# Editing a nanobody against an AMP-binding enzyme C-terminal domain

The target is a bacterial AMP-binding enzyme C-terminal domain-containing protein.

Target sequence: MLTDGWFHTGDIGYLDEDGFLFLVDRAKDMVLRSGENVYCAEVEAAIYEHPAVAEAAVFAVPDERHGEVVGVAVVLLPDAELTAADLQAHTRTLIAGFKVPEHVWFRDESLPRNANGKFVKRQLREDLVGTPTAV

Starting nanobody, numbered sequentially along the chain: QVQLVESGGGLVQAGDSLRLSCAASGRTSFLNLYGWFRQAPGKERERVASIFTGGGYIDYADSVKGRFTISRDNAKRTLYLQMNTLKPEDTAVYYCAAKRLGGPTYWGQGTQVTVSS

A model of the two together, with the target as the first chain:
């Protein structure tokens, strides 16, 4: 049985059993949590497996204890319902616990993107860090 | 029920362009990974291009880079493949495919593209 998977071979990417392939040129997009590298693309991929998720952007959140922790801004599909706890439980089934977002923000509007279709994470951090989370 | 229906195939001469379309219908809002695949007679199906709408990532097979462009119109629920500078080697049945990352793949019925020299 073939399974979907993320790989690290010098690049970060996705390959599945049907031959879907894409490479992520965002290895520097990471959260440094207590000296552990957490690649945002890996966390995002896990979150995107949840059928309620329309958009997810993962970023570093300053943290007094760990230096940085994992945060995520999420937009749900229309009429979908999902709690932060359910999202976190889902994500924990796919990736190591320290990579699971500690801060979850649900947003009503599409997340900001640049001209290349990538999320503008500086804007998200500026807008969201310090505001109430769903957790 | 996801249905994918390709159109736009046909017979063209080498050097010509074609634009393939794939209309998605049914419960499609959860789909976030789209692609074009092709299969020539006697050969295995191969990836042509893919787009992951969640992260904005696009990928192309080496054989089509610079000639083909994948795109999607979310409002029309339509995936496109613009094929420029077609070669006889591009002759194949082209399939639209879509899935949610980590989930099963939905396939269209295919559209024939034939490129004569």

All structures and binding effects here are model predictions, not experimental measurements.

## 1. Leu33Ser, Tyr57Met and Leu101Val

What happens when one edit lands in each CDR: Leu33Ser, Tyr57Met and Leu101Val? Computed binding drops steeply, and the starting design stays.

All three original side chains rest against the target's Phe22. Leu33 also meets its Tyr14 and Phe20, Tyr57 its Val24 and Lys118, and Leu101 its Tyr14 and Ala45. The mutant cannot be placed reliably, perhaps because smaller side chains leave this aromatic patch poorly covered.

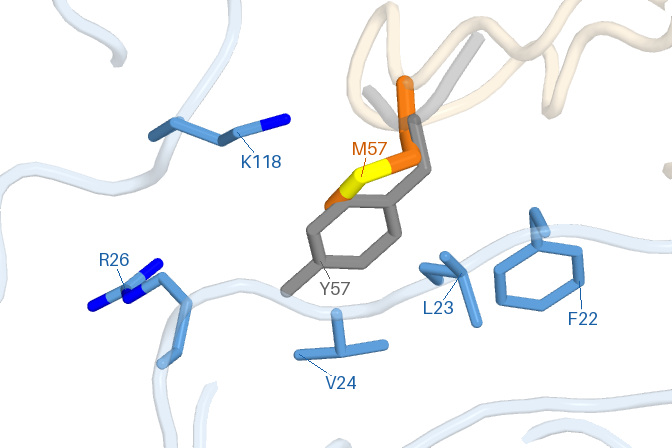
Tyr57Met, laid onto the earlier pose near target Phe22, Val24 and Lys118, with the old side chain gray, the new one orange and target residues blue. Throughout, dashed lines are the polar contacts of just the one model drawn; the discussion ignores those that don't recur across predictions.

## 2. Ser50Asp, Arg100Lys and Thr105Lys

How does the nanobody take Ser50Asp in CDR2 with Arg100Lys and Thr105Lys in CDR3? It is predicted to bind far more weakly.

Each original residue makes hydrogen bonds to the target: Ser50 to the Leu21 backbone, Arg100 to the backbone of Tyr48, His50 and Val53, and Thr105 to Asp18. The mutant's pose is uncertain. Burying an aspartate beside target Phe20 could be costly, but the edits cannot be separated.

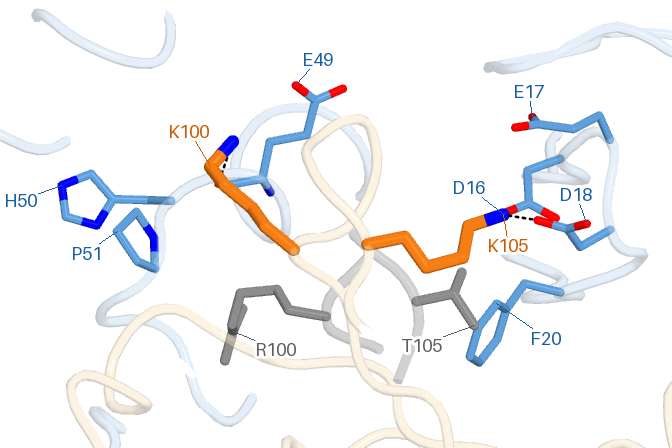
Arg100Lys and Thr105Lys, with target Asp18, Glu49, His50 and Pro51.

## 3. Gly55Leu

What does Gly55Leu do in CDR2? Computed binding goes up, and this mutant becomes the best design so far.

Glycine only grazes the target's Tyr48, Arg113, Gly117 and Lys118. Leucine lies against Glu44 and Tyr48 on a target helix and Phe119 in a loop. A nonpolar side chain suits those two rings, and the gain probably comes from filling space that glycine leaves empty.

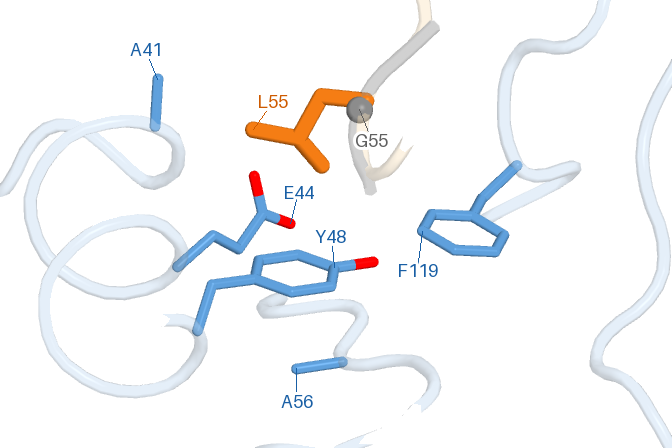
Gly55Leu, with target Glu44, Tyr48 and Phe119.

## 4. Leu33Trp, Phe52Tyr and Ala98Ile

And if each CDR gains bulk, through Leu33Trp, Phe52Tyr and Ala98Ile? The mutant is predicted to bind much more weakly than the best design so far.

Leu33 already fits against target Phe20 and Phe22, and Phe52 against Phe22 and Tyr48, while Ala98 just brushes Phe20. No dependable pose emerges for the mutant. Crowding is a plausible cause, though any of the three edits could be responsible.

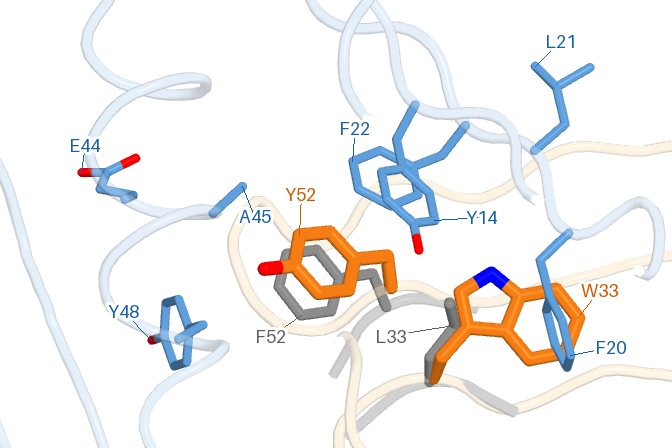
Leu33Trp and Phe52Tyr, laid onto the earlier pose near target Phe20, Phe22 and Tyr48.

## 5. Arg100Phe

Can a ring stand in for a charge, with Arg100Phe in CDR3? Computed binding falls sharply, so arginine stays.

Arg100 leans on target Pro51 and hydrogen-bonds to the backbone of Tyr48, His50 and Val53. Phenylalanine's ring cannot donate such bonds, and the complex loses its well-defined arrangement. This single edit suggests that the site prefers a flexible side chain with a polar tip.

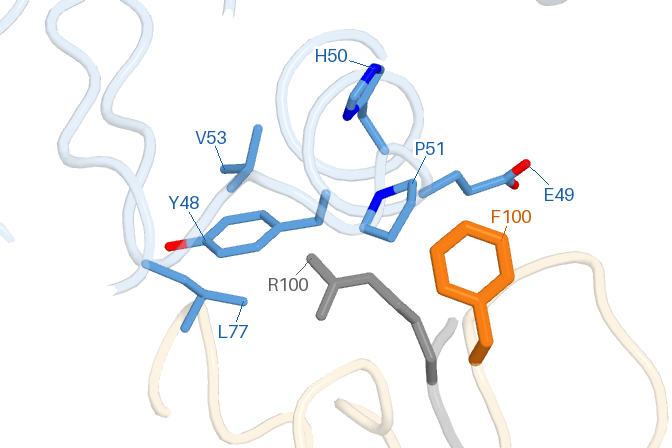
Arg100Phe, with target Tyr48, His50, Pro51 and Val53.

## 6. Gly102Val

What follows from Gly102Val, also in CDR3? The nanobody is predicted to bind far more weakly, and the edit is dropped.

Gly102 hydrogen-bonds through its backbone to target Tyr14, whereas valine touches target Leu94 instead. The binder gains contacts with the target's Ala41 and Ala45, but loses Ser50's contact with target Phe20 and the hydrogen bonds from Gly54 to target Arg113 and Arg100 to target His50. Valine may restrict a loop shape that glycine allows.

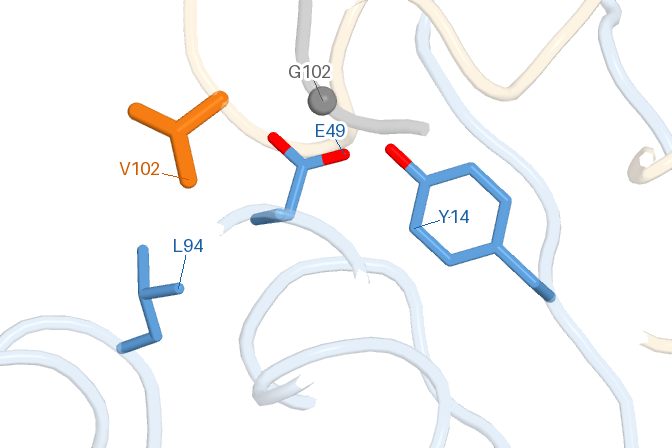
Gly102Val, with target Tyr14, Glu49 and Leu94.

## 7. Ser50Tyr, Leu55Gln and Asp59Ala

How do three CDR2 edits, Ser50Tyr, Leu55Gln and Asp59Ala, fare together? Computed binding goes down a long way.

Ser50 and Asp59 both meet target Leu21, and Leu55 covers target Glu44, Tyr48 and Phe119. Where the mutant sits is unclear. Tyrosine may be too big for serine's place, and glutamine too polar for leucine's, but neither is tested alone.

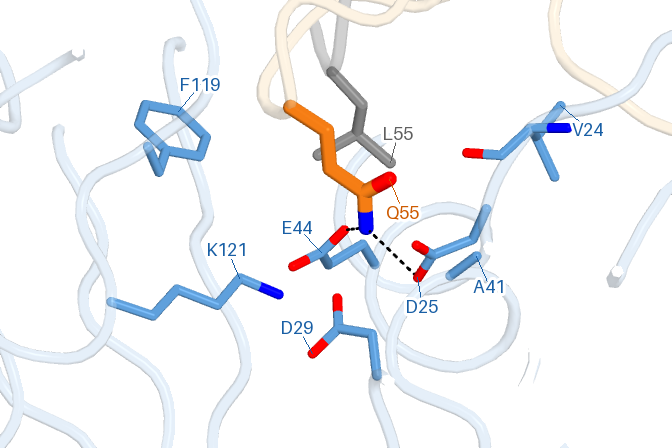
Leu55Gln, with target Ala41, Glu44 and Phe119.

## 8. Leu55Ile

Does the isomer matter, as in CDR2's Leu55Ile? The mutant is predicted to bind more weakly, so leucine stays.

Isoleucine keeps the contact with target Glu44 but loses Tyr48 and Phe119, and the binder's Gly54 loses its backbone hydrogen bond to target Arg113. Isoleucine branches closer to the backbone than leucine, so shape appears to matter here as well as hydrophobicity.

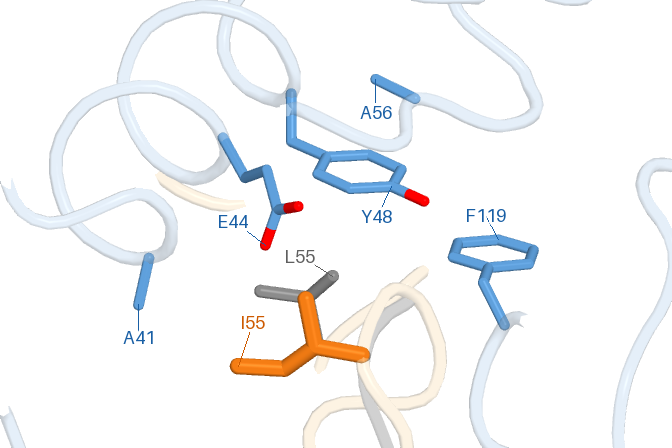
Leu55Ile, with target Glu44, Tyr48 and Phe119.

## 9. Tyr34Phe, Phe52Arg and Thr105Ser

What about Tyr34Phe in CDR1, Phe52Arg in CDR2 and Thr105Ser in CDR3? There is a large fall in computed binding.

Tyr34 hardly reaches target Phe20, and Thr105 hydrogen-bonds to target Asp18, as serine might too. Phe52Arg is the most drastic edit, putting a charge where a ring meets target Phe22 and Tyr48. That makes it the natural suspect, but without a trustworthy pose or a separate test, it remains only a suspect.

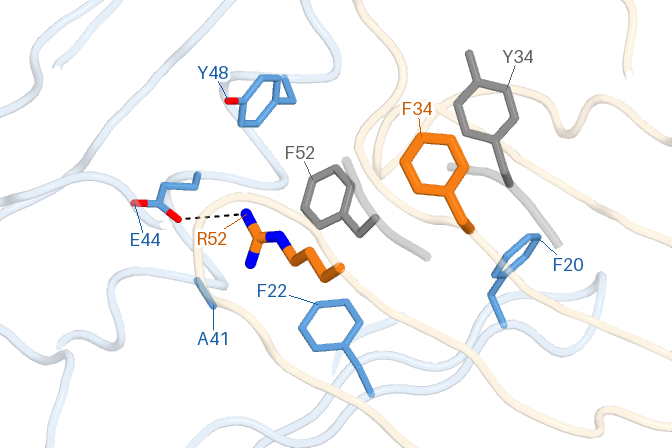
Phe52Arg and Tyr34Phe, with target Phe20, Phe22 and Tyr48.

## 10. Ala98Trp, Lys99Trp and Gly102Ile

Suppose CDR3 takes Ala98Trp, Lys99Trp and Gly102Ile: what then? Far weaker binding is predicted, and the model cannot settle on a pose.

Lys99 forms a salt bridge with target Asp16 and lies along Phe20, which Ala98 only skims. Tryptophan cannot make that salt bridge. Isoleucine replaces the glycine bonded to target Tyr14, where the similarly branched valine has already fared badly. Lost charge and added bulk may both contribute.

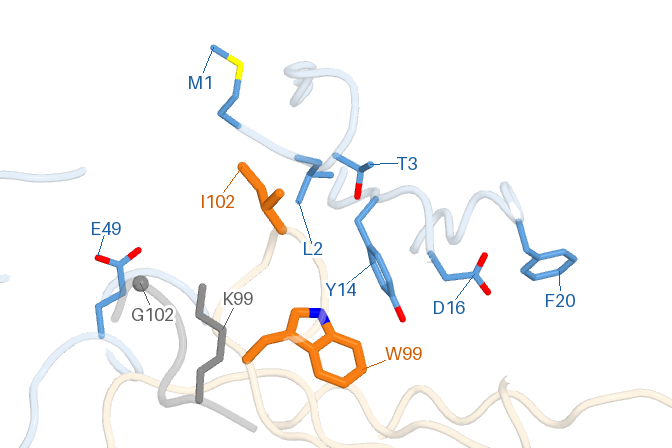
Lys99Trp and Gly102Ile, with target Tyr14, Asp16 and Phe20.

## 11. Asn32Ser, Gly54Lys and Leu101Arg

Where do Asn32Ser, Gly54Lys and Leu101Arg, one per CDR, take the design? Computed binding goes down heavily.

Asn32 scarcely meets target Tyr48, while serine hydrogen-bonds to Glu49. Lys54 touches target Tyr48 but lacks glycine's backbone bonds to it and to Arg113. Arg101 keeps target Tyr14 and Glu49, gives up Phe22 and Ala45, and bonds to the Leu94 backbone.

The binder shifts: Lys99 gains a salt bridge with target Asp18, but Phe52 leaves target Tyr48 and Leu55 leaves target Glu44. The new polar contacts apparently do not repay the disturbed fit.

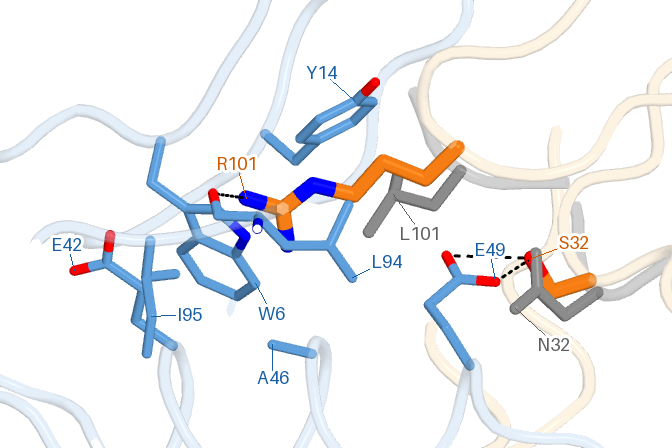
Leu101Arg and Asn32Ser, with the old binder laid onto the new pose near target Tyr14, Glu49 and Leu94.

## 12. Leu33Met, Thr53Ala and Asp59Asn

What comes of Leu33Met in CDR1 with Thr53Ala and Asp59Asn in CDR2? The mutant is predicted to bind more tightly, and all three edits join Leu55 in the best design so far.

Flexible methionine reaches target Tyr14 as well as Phe20 and Phe22. Thr53 has only a faint contact with target Arg113, and alanine has no lasting one. Asn59 keeps aspartate's contact with target Leu21, without the charge.

The binder's Gly54 trades its bonds to target Tyr48 and Arg113 for a backbone pairing with Phe119. Its Tyr57 gains a hydrogen bond to target Glu44, and its Ser50 now meets target Phe22. The credit belongs to the group.

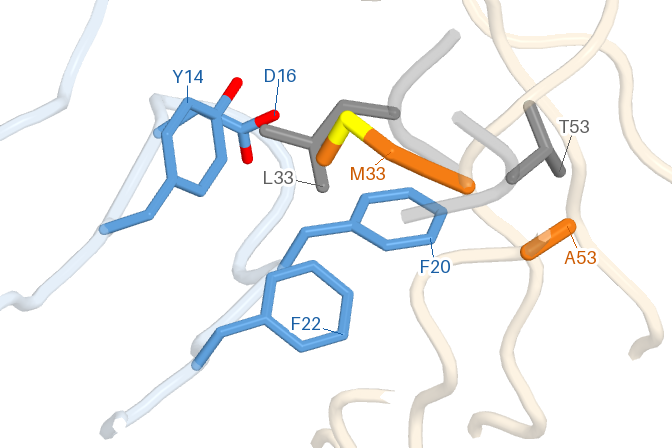
Leu33Met and Thr53Ala, with target Tyr14, Phe20 and Phe22.

## 13. Met33Val, Ser50Leu and Tyr57Glu

How does this design respond to Met33Val in CDR1 and Ser50Leu and Tyr57Glu in CDR2? Its computed binding plunges, leaving no convincing pose.

Valine is shorter than the methionine spanning three target rings, and leucine cannot make serine's side-chain hydrogen bond. Tyr57 covers target Trp6, Phe22 and Val24 and bonds to Glu44. A glutamate there would offer less nonpolar surface and might repel Glu44, though its share of the loss is unknown.

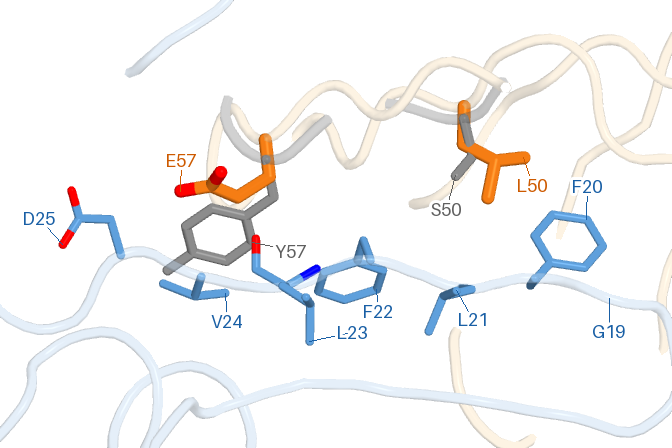
Tyr57Glu and Ser50Leu, with target Leu21, Phe22 and Val24.

## 14. Leu55Ser

What is the effect of Leu55Ser alone in CDR2? The nanobody is predicted to bind much more weakly, and leucine is kept.

Serine hydrogen-bonds to target Glu44 but gives up leucine's contacts with Tyr48 and Phe119. The binder's Tyr57 picks up target Ala41, and its Arg100 bonds to the target's Tyr48 backbone, yet neither makes up the difference. Alongside glycine and isoleucine, serine suggests that fitting against those two rings is what counts.

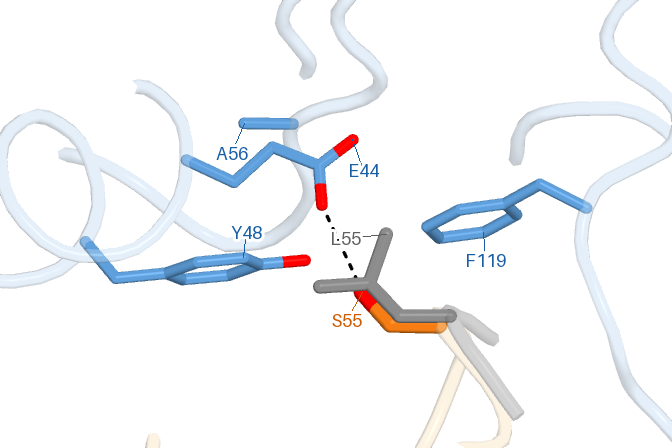
Leu55Ser, with target Glu44, Tyr48 and Phe119.

## 15. Gly35Lys, Phe52Leu and Leu101Tyr

What do Gly35Lys, Phe52Leu and Leu101Tyr, spread across the CDRs, do together? They send computed binding sharply down.

Gly35 lies just within reach of target Phe20, Phe52 contacts target Trp6, Phe22 and Tyr48, and Leu101 meets target Trp6, Tyr14 and Glu49. The mutant's placement is unreliable, so its contacts explain nothing. An awkwardly placed lysine, a lost ring and an oversized tyrosine are all possible causes.

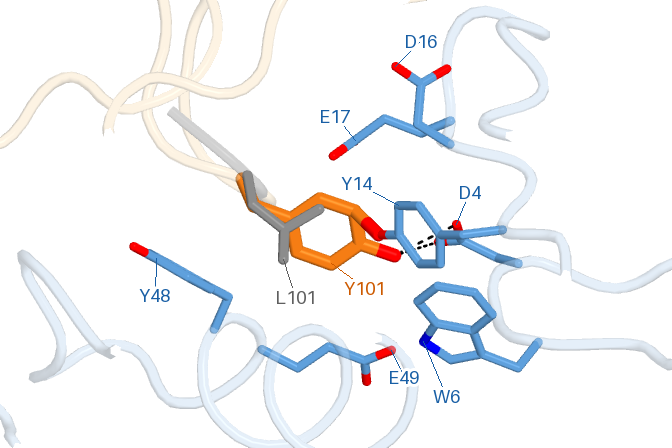
Leu101Tyr, with target Trp6, Tyr14 and Glu49.

## 16. Ser50Ala, Tyr57Trp and Arg100Lys

How about Ser50Ala and Tyr57Trp in CDR2, with Arg100Lys in CDR3? Computed binding rises, and the best design so far now carries all three.

Ala50 gives up the hydrogen bond to the target's Leu21 backbone but nestles against both Phe20 and Phe22. Trp57 loses the bond to target Glu44, keeps Trp6, Phe22 and Val24, and adds Ala41, while the binder's Phe52 lets go of Trp6. Arg100 is only loosely engaged by this stage, whereas lysine bonds to the target's Val53 backbone and touches Leu77.

Better nonpolar fit may outweigh the lost bonds, but no edit is isolated. Arg100Lys also appears in mutant 2, so a group's result is no verdict on each member.

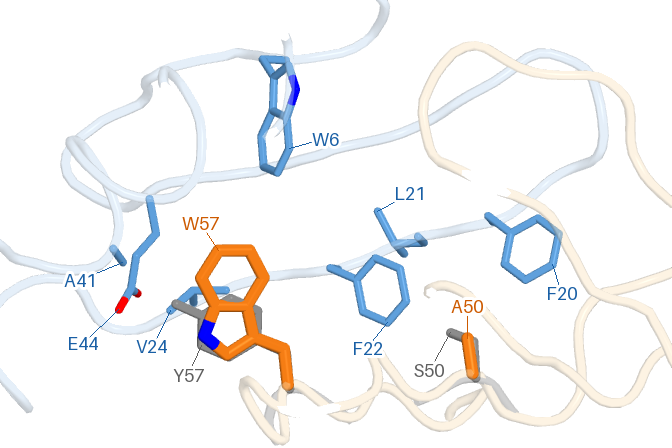
Tyr57Trp and Ser50Ala, with target Trp6, Phe20, Phe22, Val24 and Ala41.

## 17. Met33Ile, Asn59Asp and Lys100Arg

What happens with Met33Ile in CDR1, Asn59Asp in CDR2 and Lys100Arg in CDR3? The mutant is predicted to bind far more weakly, and none of the edits is kept.

Ile33 holds target Phe20 and Phe22 but misses Tyr14. Asp59 adds target Phe22 to Leu21, and Arg100 finds no steady partner, losing lysine's hold on target Val53 and Leu77. Elsewhere, the binder's Lys99 bonds to target Tyr14, and its Arg72 escapes the like charge of target Arg113. The losses at 33 and 100 may outweigh these gains.

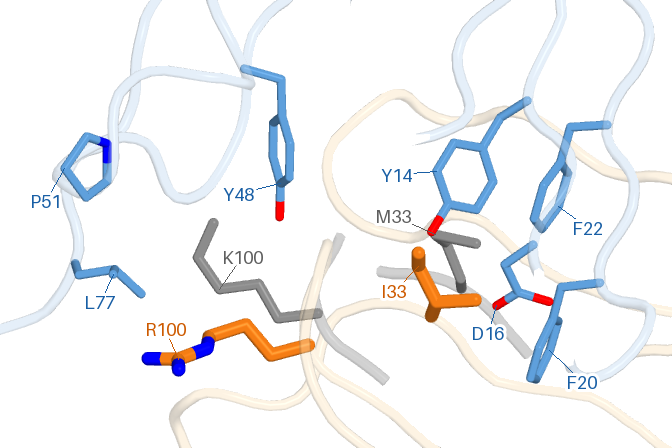
Lys100Arg and Met33Ile, with target Tyr14, Phe20, Phe22 and Leu77.

## What this target wants from a binder

The best design overall is mutant 16, carrying Leu33Met, Ser50Ala, Thr53Ala, Gly55Leu, Tyr57Trp, Asp59Asn and Arg100Lys. It is predicted to bind far more tightly than the starting nanobody, and its interface is modelled with confidence.

Its sequence: QVQLVESGGGLVQAGDSLRLSCAASGRTSFLNMYGWFRQAPGKERERVAAIFAGLGWINYADSVKGRFTISRDNAKRTLYLQMNTLKPEDTAVYYCAAKKLGGPTYWGQGTQVTVSS

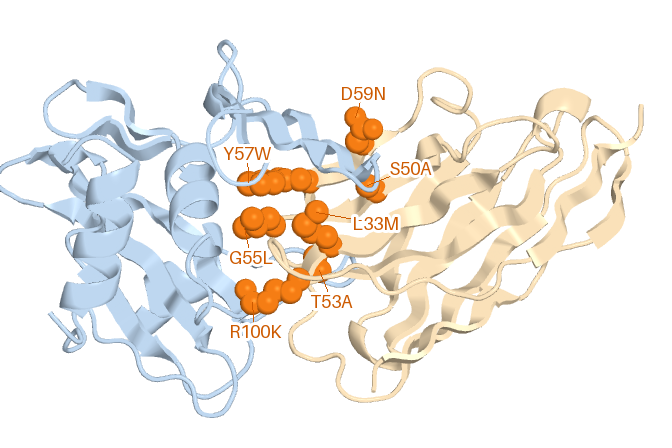
The whole final complex, with the target pale blue, the binder pale orange and side chains that differ from the start as orange spheres.

The predictions favor well-fitted nonpolar side chains over the target's strands, around Trp6, Tyr14, Phe20 and Phe22. The binder supplies flexible Met33, small Ala50, aromatic Phe52 and Trp57, and Leu101, with Phe37 in the framework. The edits there come in groups, so individual preferences are tentative. The clearest evidence is for leucine at binder position 55, against target Glu44, Tyr48 and Phe119.

Around this core, the predictions favor polar partners. The binder's Lys99 pairs with target Asp16, its Arg45 and Thr105 with target Asp18, and its Lys100 with the target's Val53 backbone. Glycines at binder positions 54 and 102 are worth keeping, the first for its backbone bonds to target Gly117 and Phe119.

They argue against isoleucine or serine at binder position 55, phenylalanine at 100 and valine at 102. Less certainly, they warn against putting charge or excess bulk into the aromatic patch, or trading its close fit for another hydrogen bond.